A nanobody against a Bacteroidota type 11 methyltransferase

The starting design is a 124-residue nanobody that rests its CDR2 and CDR3 loops and part of its framework against a type 11 methyltransferase from Bacteroidota.

The target, possibly a single domain of the protein: MVRVFKTNITDTNLADEFIDSIHLNFSNYIANFDLEDCDNILRIESFNNEICRDSIINLLAEKGFYAEELPD

The starting design: QVQLVESGGGLVQAGGSLRLSCAASRRLSPFYLLAWFRQAPGKEREFVAKIIIRNDETTYGDSVKGRFTISRDKGKNTVYLQMDSLKPEDTAVYYCAAFNLILLRPNDYEYSYWGQGTQVTVSS

Predicted complex (target, then binder):
Amino acid sequence: MVRVFKTNITDTNLADEFIDSIHLNFSNYIANFDLEDCDNILRIESFNNEICRDSIINLLAEKGFYAEELPD
Amino acid sequence: QVQLVESGGGLVQAGGSLRLSCAASRRLSPFYLLAWFRQAPGKEREFVAKIIIRNDETTYGDSVKGRFTISRDKGKNTVYLQMDSLKPEDTAVYYCAAFNLILLRPNDYEYSYWGQGTQVTVSS
Repeated sequence: MVRVFKTNITDTNLADEFIDSIHLNFSNYIANFDLEDCDNILRIESFNNEICRDSIINLLAEKGFYAEELPD
Repeated sequence: QVQLVESGGGLVQAGGSLRLSCAASRRLSPFYLLAWFRQAPGKEREFVAKIIIRNDETTYGDSVKGRFTISRDKGKNTVYLQMDSLKPEDTAVYYCAAFNLILLRPNDYEYSYWGQGTQVTVSS
């Protein structure tokens, strides 16, 4: 399963911190950022689990950033 | 482009051990994650273990935790999966994968690369 989010994360070090946080909280998720994309894409992949959209949005929001799931 | 080649699969008795290797065709940047997955016939592909190149931080699937160990050779482009206390339920094709965690360039734009897999068969 894959979910894709538009974000306002532009800094590589911050993106790396969010990747680490996602992997710590959701060990079966694989998170990556595409910071070349103008929407600063966060991609979450899970092979055996559903992806909780609200948990990802809330994780960014706790640090003052936003995520918005992109339509299919 | 990155090519991944698995080796070390085979037939082993229950309770035995195997060590899988995955060789990458080039050195990967610290922003890569290397992982092992497996797929048994008629089942979905299952996450086994992952390691982040930057810091060697490792994570395991619940079904293999405590029995399997992922590691890598920092001097080589190789990741390993040490499989101990093998069970018949571990029988599967094991795949190596590499994930680019932070994409910064448009012309190096692939999220993941996958090997062709290596068969592991655990007999009772």

Numbering runs sequentially along each chain, without an antibody scheme. CDR3 pairs its backbone with target F33 and L35, CDR2 faces the helix bearing target D16, D20 and H23, and framework aromatics cover target I30 and F47. All structures and binding effects here are model predictions, and experiments might show otherwise. Each trial swaps binder residues in the working design, the best one so far.

When I102->V is introduced, the predicted complex is weaker. In CDR3, the isoleucine lies against target T12, A15, D16, I19 and L35. Valine is one carbon smaller and may fill this site less well, but the variant has no reliable pose to confirm that.

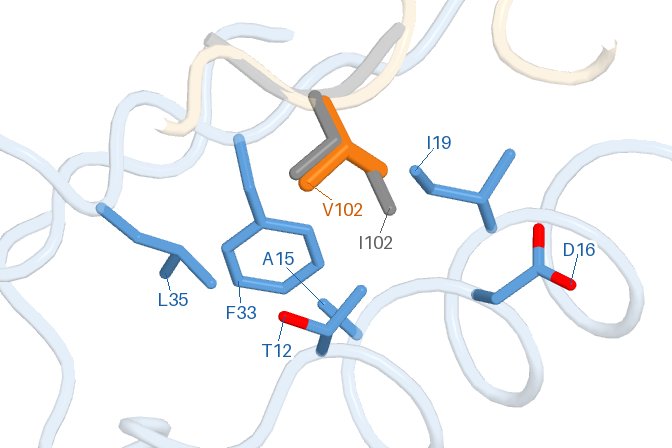
I102->V near target T12, I19 and L35, with the old side chain gray, the new one orange and target residues blue. Here and below, any dashes link polar atoms that lie close in one sampled model; the discussion ignores those that don't recur across predictions.

Owing to R54->V and L101->M together, the modelled complex weakens. R54 in CDR2 forms salt bridges with target D16 and D20, which valine cannot make, while L101 in CDR3 touches target I19. The variant's placement is uncertain, and neither swap can be blamed alone.

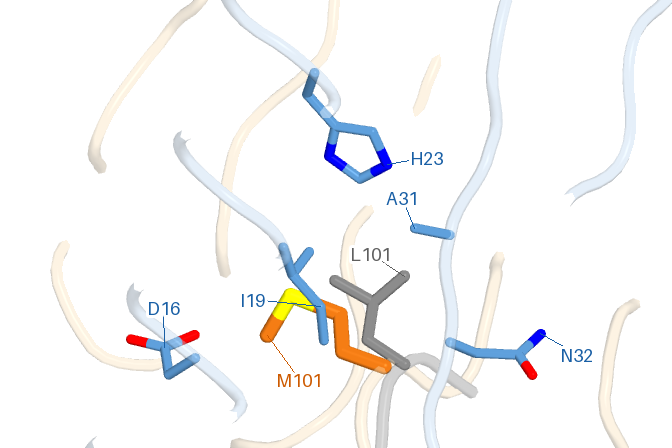
L101->M near target I19, H23 and A31.

If the binder takes on R54->M and P106->D, its predicted engagement is impaired. Methionine also gives up the salt bridges, and aspartate brings a negative charge to where the CDR3 proline meets target E36. Either could be costly on this acidic surface, though no dependable pose emerges.

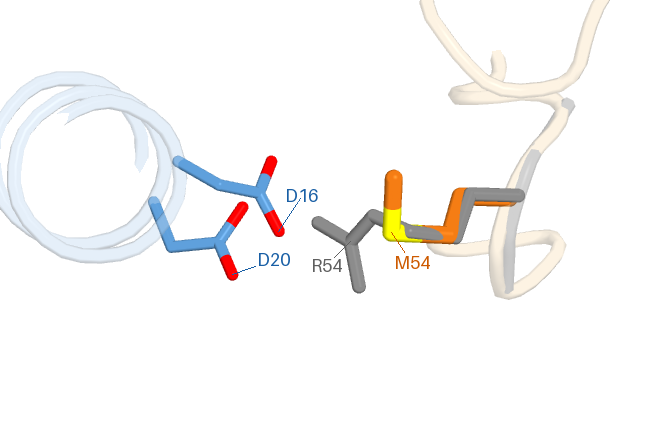
R54->M beside target D16 and D20, with the variant laid onto the earlier design's pose.

With the working design as the baseline, E57->L greatly raises predicted affinity. The CDR2 glutamate sits close to the like charge of target D20, whereas leucine packs against D20 and L24. The swap probably both relieves repulsion and adds nonpolar contact. It is carried forward.

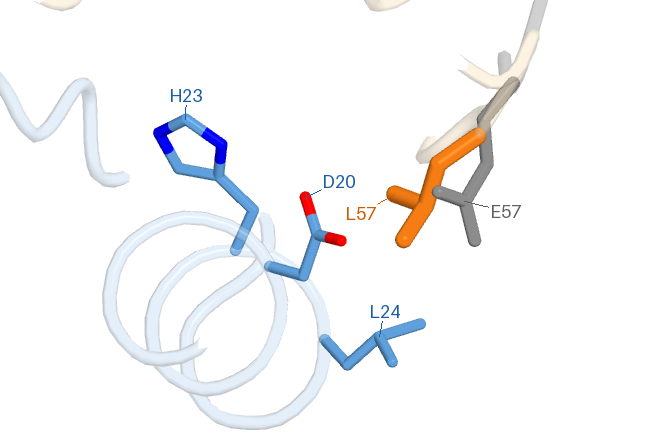
E57->L with target D20, H23 and L24.

In the variant with N100->L and Y111->I, both in CDR3, computed binding is about as strong as before. Either residue at 100 only grazes target N32. Isoleucine gives up the tyrosine's packing on target N32 and R43 and its hydrogen bond to R43, which suggests these contacts are dispensable. Neither swap is kept.

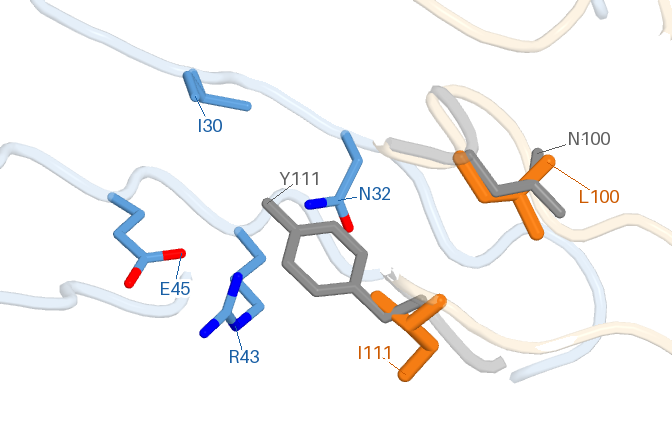
Y111->I and N100->L near target N32, R43 and E45.

N55->L is expected to weaken binding sharply. This CDR2 asparagine hydrogen-bonds to target D20, while leucine can only lean against it. Covering a carboxylate without offering a polar partner is a likely cost, and framework contacts with target N28 and I30 also disappear.

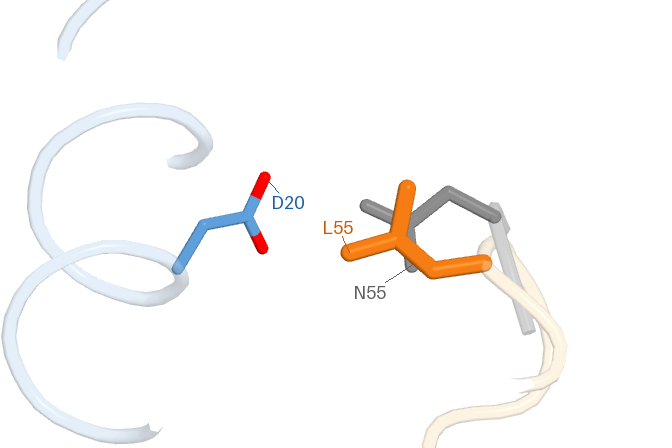
N55->L beside target D20.

When T59->I is introduced, the modelled complex is tighter. Threonine in CDR2 touches target S27 and hydrogen-bonds to its backbone. Isoleucine forfeits that bond but reaches target H23 and L24 as well, apparently extending the nonpolar patch beside binder L57. The swap joins the working design.

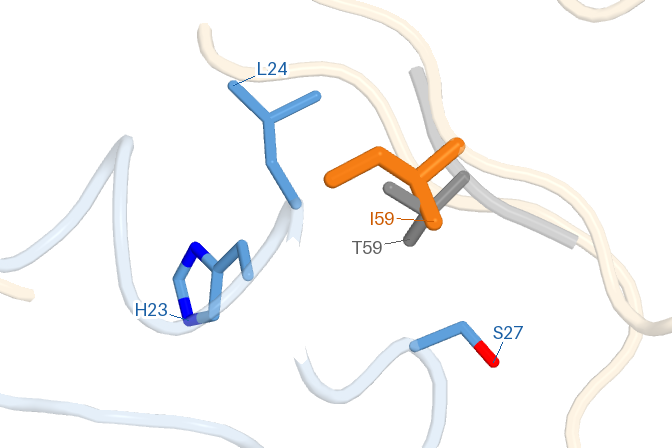
T59->I with target H23, L24 and S27.

After F31->L and I102->V, the complex is predicted to hold about as before. F31 in CDR1 now only brushes target D16, and leucine finds no lasting contact. V102 keeps target L35 but loses T12 and I19. The valine that hurt earlier may be tolerated because of the remodelled CDR2 or the accompanying swap. The pair is not retained.

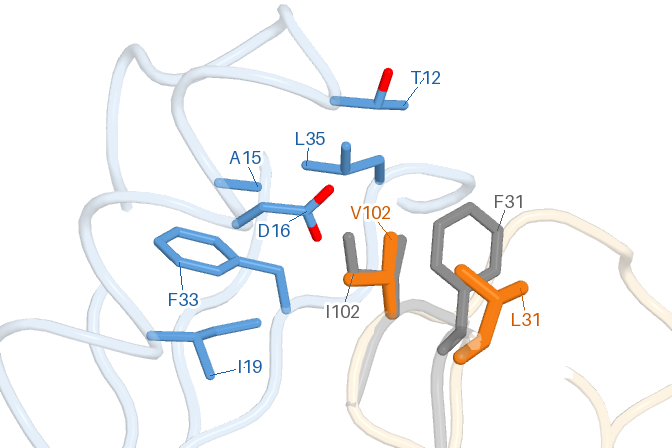
I102->V and F31->L near target T12, D16, I19 and L35.

If the binder takes on Y109->R, its predicted engagement is preserved. Neither side chain at this CDR3 position touches the target steadily, and the working design keeps its tyrosine.

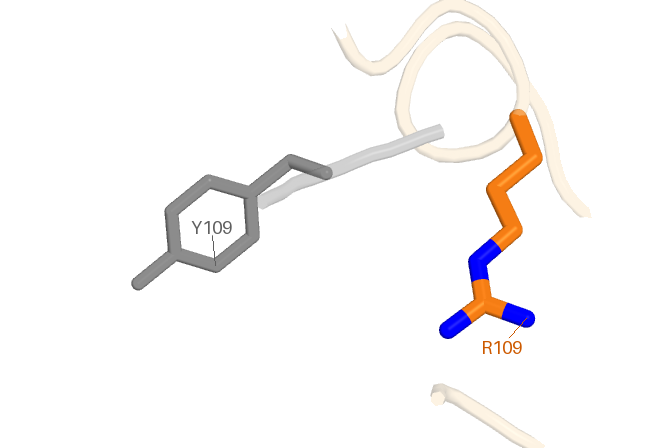
Y109->R, with the old binder laid onto the new pose and no target residue near enough to draw.

Relative to the working design, L101->T with L103->R raises predicted affinity. Threonine leaves target H23 but retains the contact with I19 and the backbone bond to F33. Arginine keeps CDR3's backbone pairing with target F33 and L35, extends it to E36, and adds a salt bridge to D34, which leucine merely touches. These polar additions may explain the gain, but the trial does not separate the swaps. Both are carried forward.

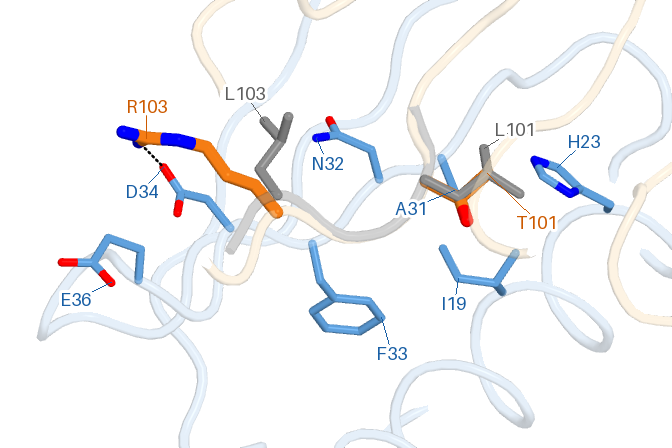
L103->R and L101->T with target I19, F33, D34 and E36.

In the I59->L variant, computed binding is far weaker than in the working design. Both isomers touch target H23, L24 and S27, so their own contacts do not explain the drop. Binder L57 loses target D20, however, and binder R54 loses its hydrogen bond to the backbone of target D16, hinting that the different branching unsettles CDR2.

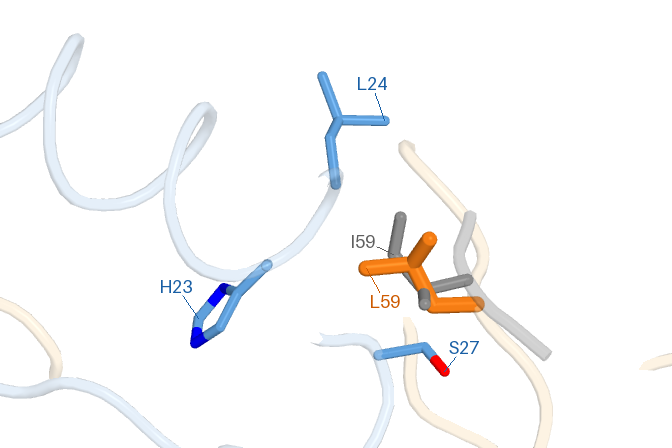
I59->L with target H23, L24 and S27.

R105->D is expected to leave binding much as it is. Both residues only skim target E36 from CDR3, probably too lightly for the charge reversal to matter. The swap is set aside.

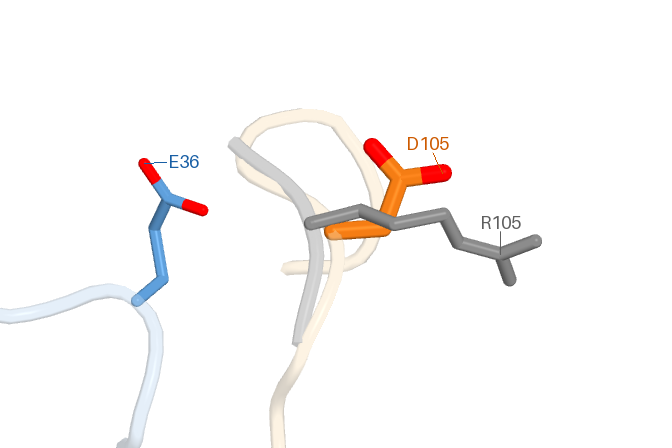
R105->D beside target E36.

When P30->R and R105->D are introduced together, the predicted complex is far weaker, with no trustworthy pose. Since R105->D alone is neutral, suspicion falls on P30->R or the combination. P30 has no steady hold on the target, but its rigid ring may help shape CDR1.

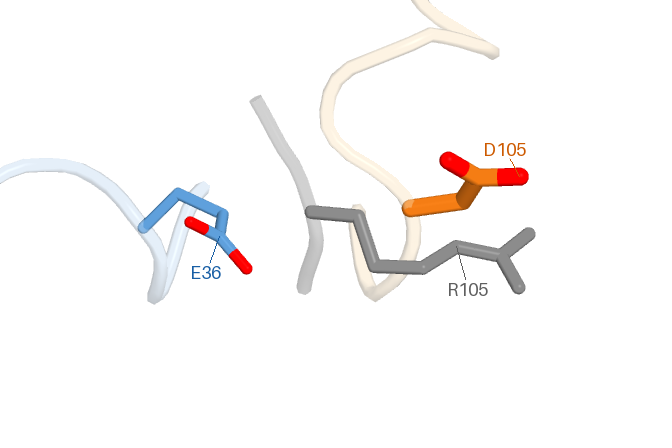
R105->D in the paired variant, beside target E36.

With T101->L and R103->F, the modelled complex stays about as firm as before. Leucine regains target H23. Phenylalanine loses the salt bridge to target D34 but still lies against it and keeps the backbone bonds. Altered packing may compensate for the lost charge. The working design is unchanged.

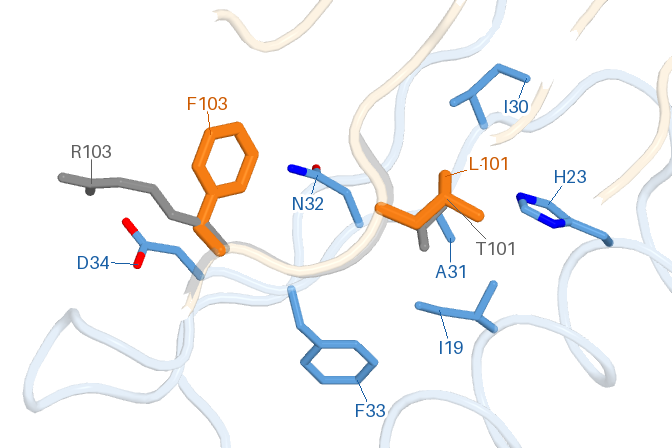
R103->F and T101->L with target I19, H23, F33 and D34.

If the binder takes on L57->F, its predicted engagement is severely impaired. The ring keeps target L24 but loses D20, and binder R54 no longer bonds to the backbone of target D16. Nonpolar character seems insufficient here without the right size and shape.

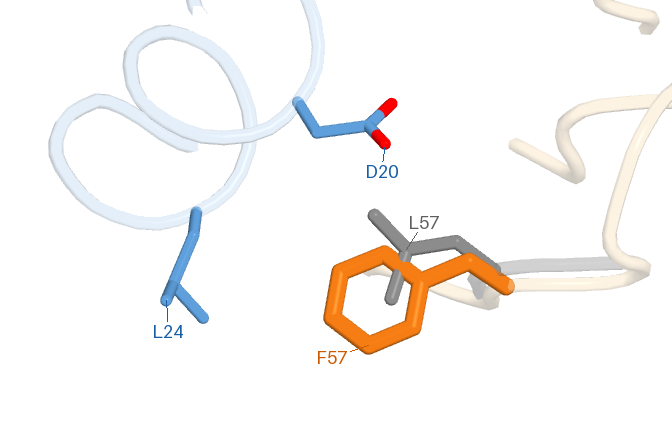
L57->F with target D20 and L24.

Against the working design, K50->R greatly lowers predicted affinity. The CDR2 lysine rests on target H23 and I30 and hydrogen-bonds to the backbone of S27 and Y29. Arginine adds a bond to the H23 backbone but leaves I30, and framework contacts with target S27, N28 and I30 are lost. Its broader head may displace that neighboring packing.

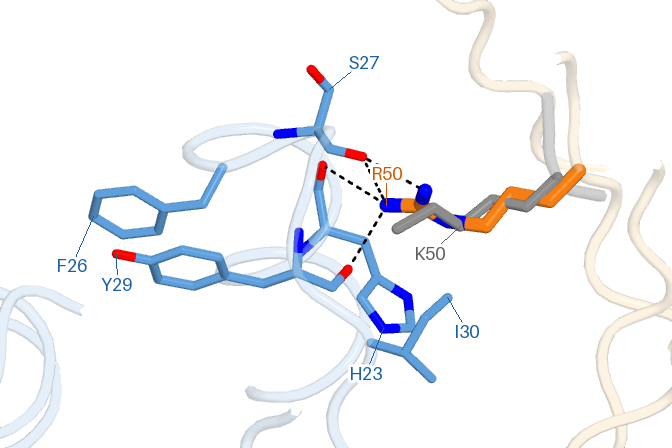
K50->R with target H23, S27, Y29 and I30.

In the L57->K variant, computed binding is far weaker. Lysine could in principle pair with target D20, yet it settles on no target residue. The likely cost is the loss of leucine's packing on D20 and L24.

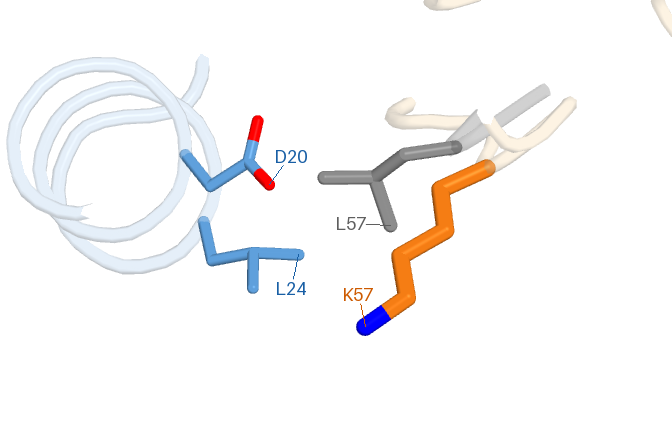
L57->K with target D20 and L24.

R103->F with Y109->R is expected to leave binding about the same. F103 lies against target N32 and D34 but lacks the salt bridge and the backbone bond to E36. Binder R109 now forms its own salt bridge with D34, possibly standing in for R103. The pair is not adopted.

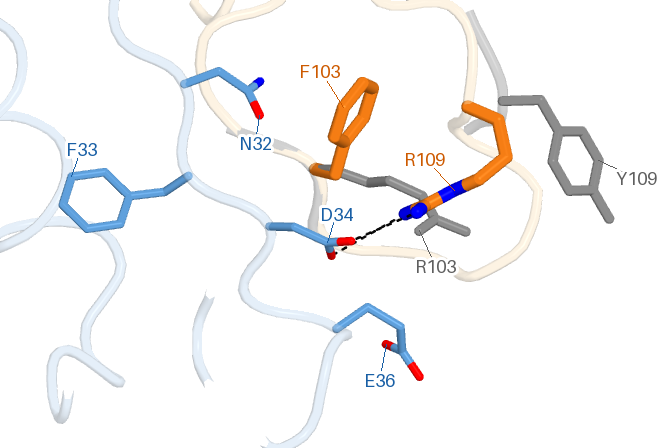
R103->F and Y109->R with target N32, D34 and E36.

The best design carries E57->L, T59->I, L101->T and L103->R. It is predicted to bind far better than the start, through a confidently modelled interface.

Its sequence: QVQLVESGGGLVQAGGSLRLSCAASRRLSPFYLLAWFRQAPGKEREFVAKIIIRNDLTIYGDSVKGRFTISRDKGKNTVYLQMDSLKPEDTAVYYCAAFNTIRLRPNDYEYSYWGQGTQVTVSS

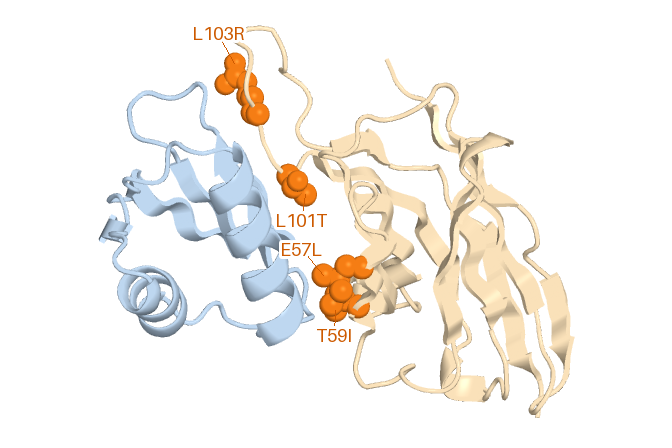
The final complex, with the target pale blue, the binder pale orange and the side chains that differ from the start as orange spheres.

The predictions favor a closely fitted CDR2 along the target helix. Binder L57 and I59 supply aliphatic packing around target L24, N55 hydrogen-bonds to target D20, and K50 reaches the target backbone. Binder R54 complements target D16 and D20, although it is never swapped alone. In CDR3, they favor backbone pairing from positions 101 and 103 to target F33 and L35, with more freedom in the side chains: a salt bridge to target D34 can come from 103 or 109, and L101 with F103 does about as well without one. Isoleucine is the safer choice at 102. The changes to avoid are a charged or aromatic residue at 57, leucine at 55 or 59, arginine at 50, and probably arginine in place of P30.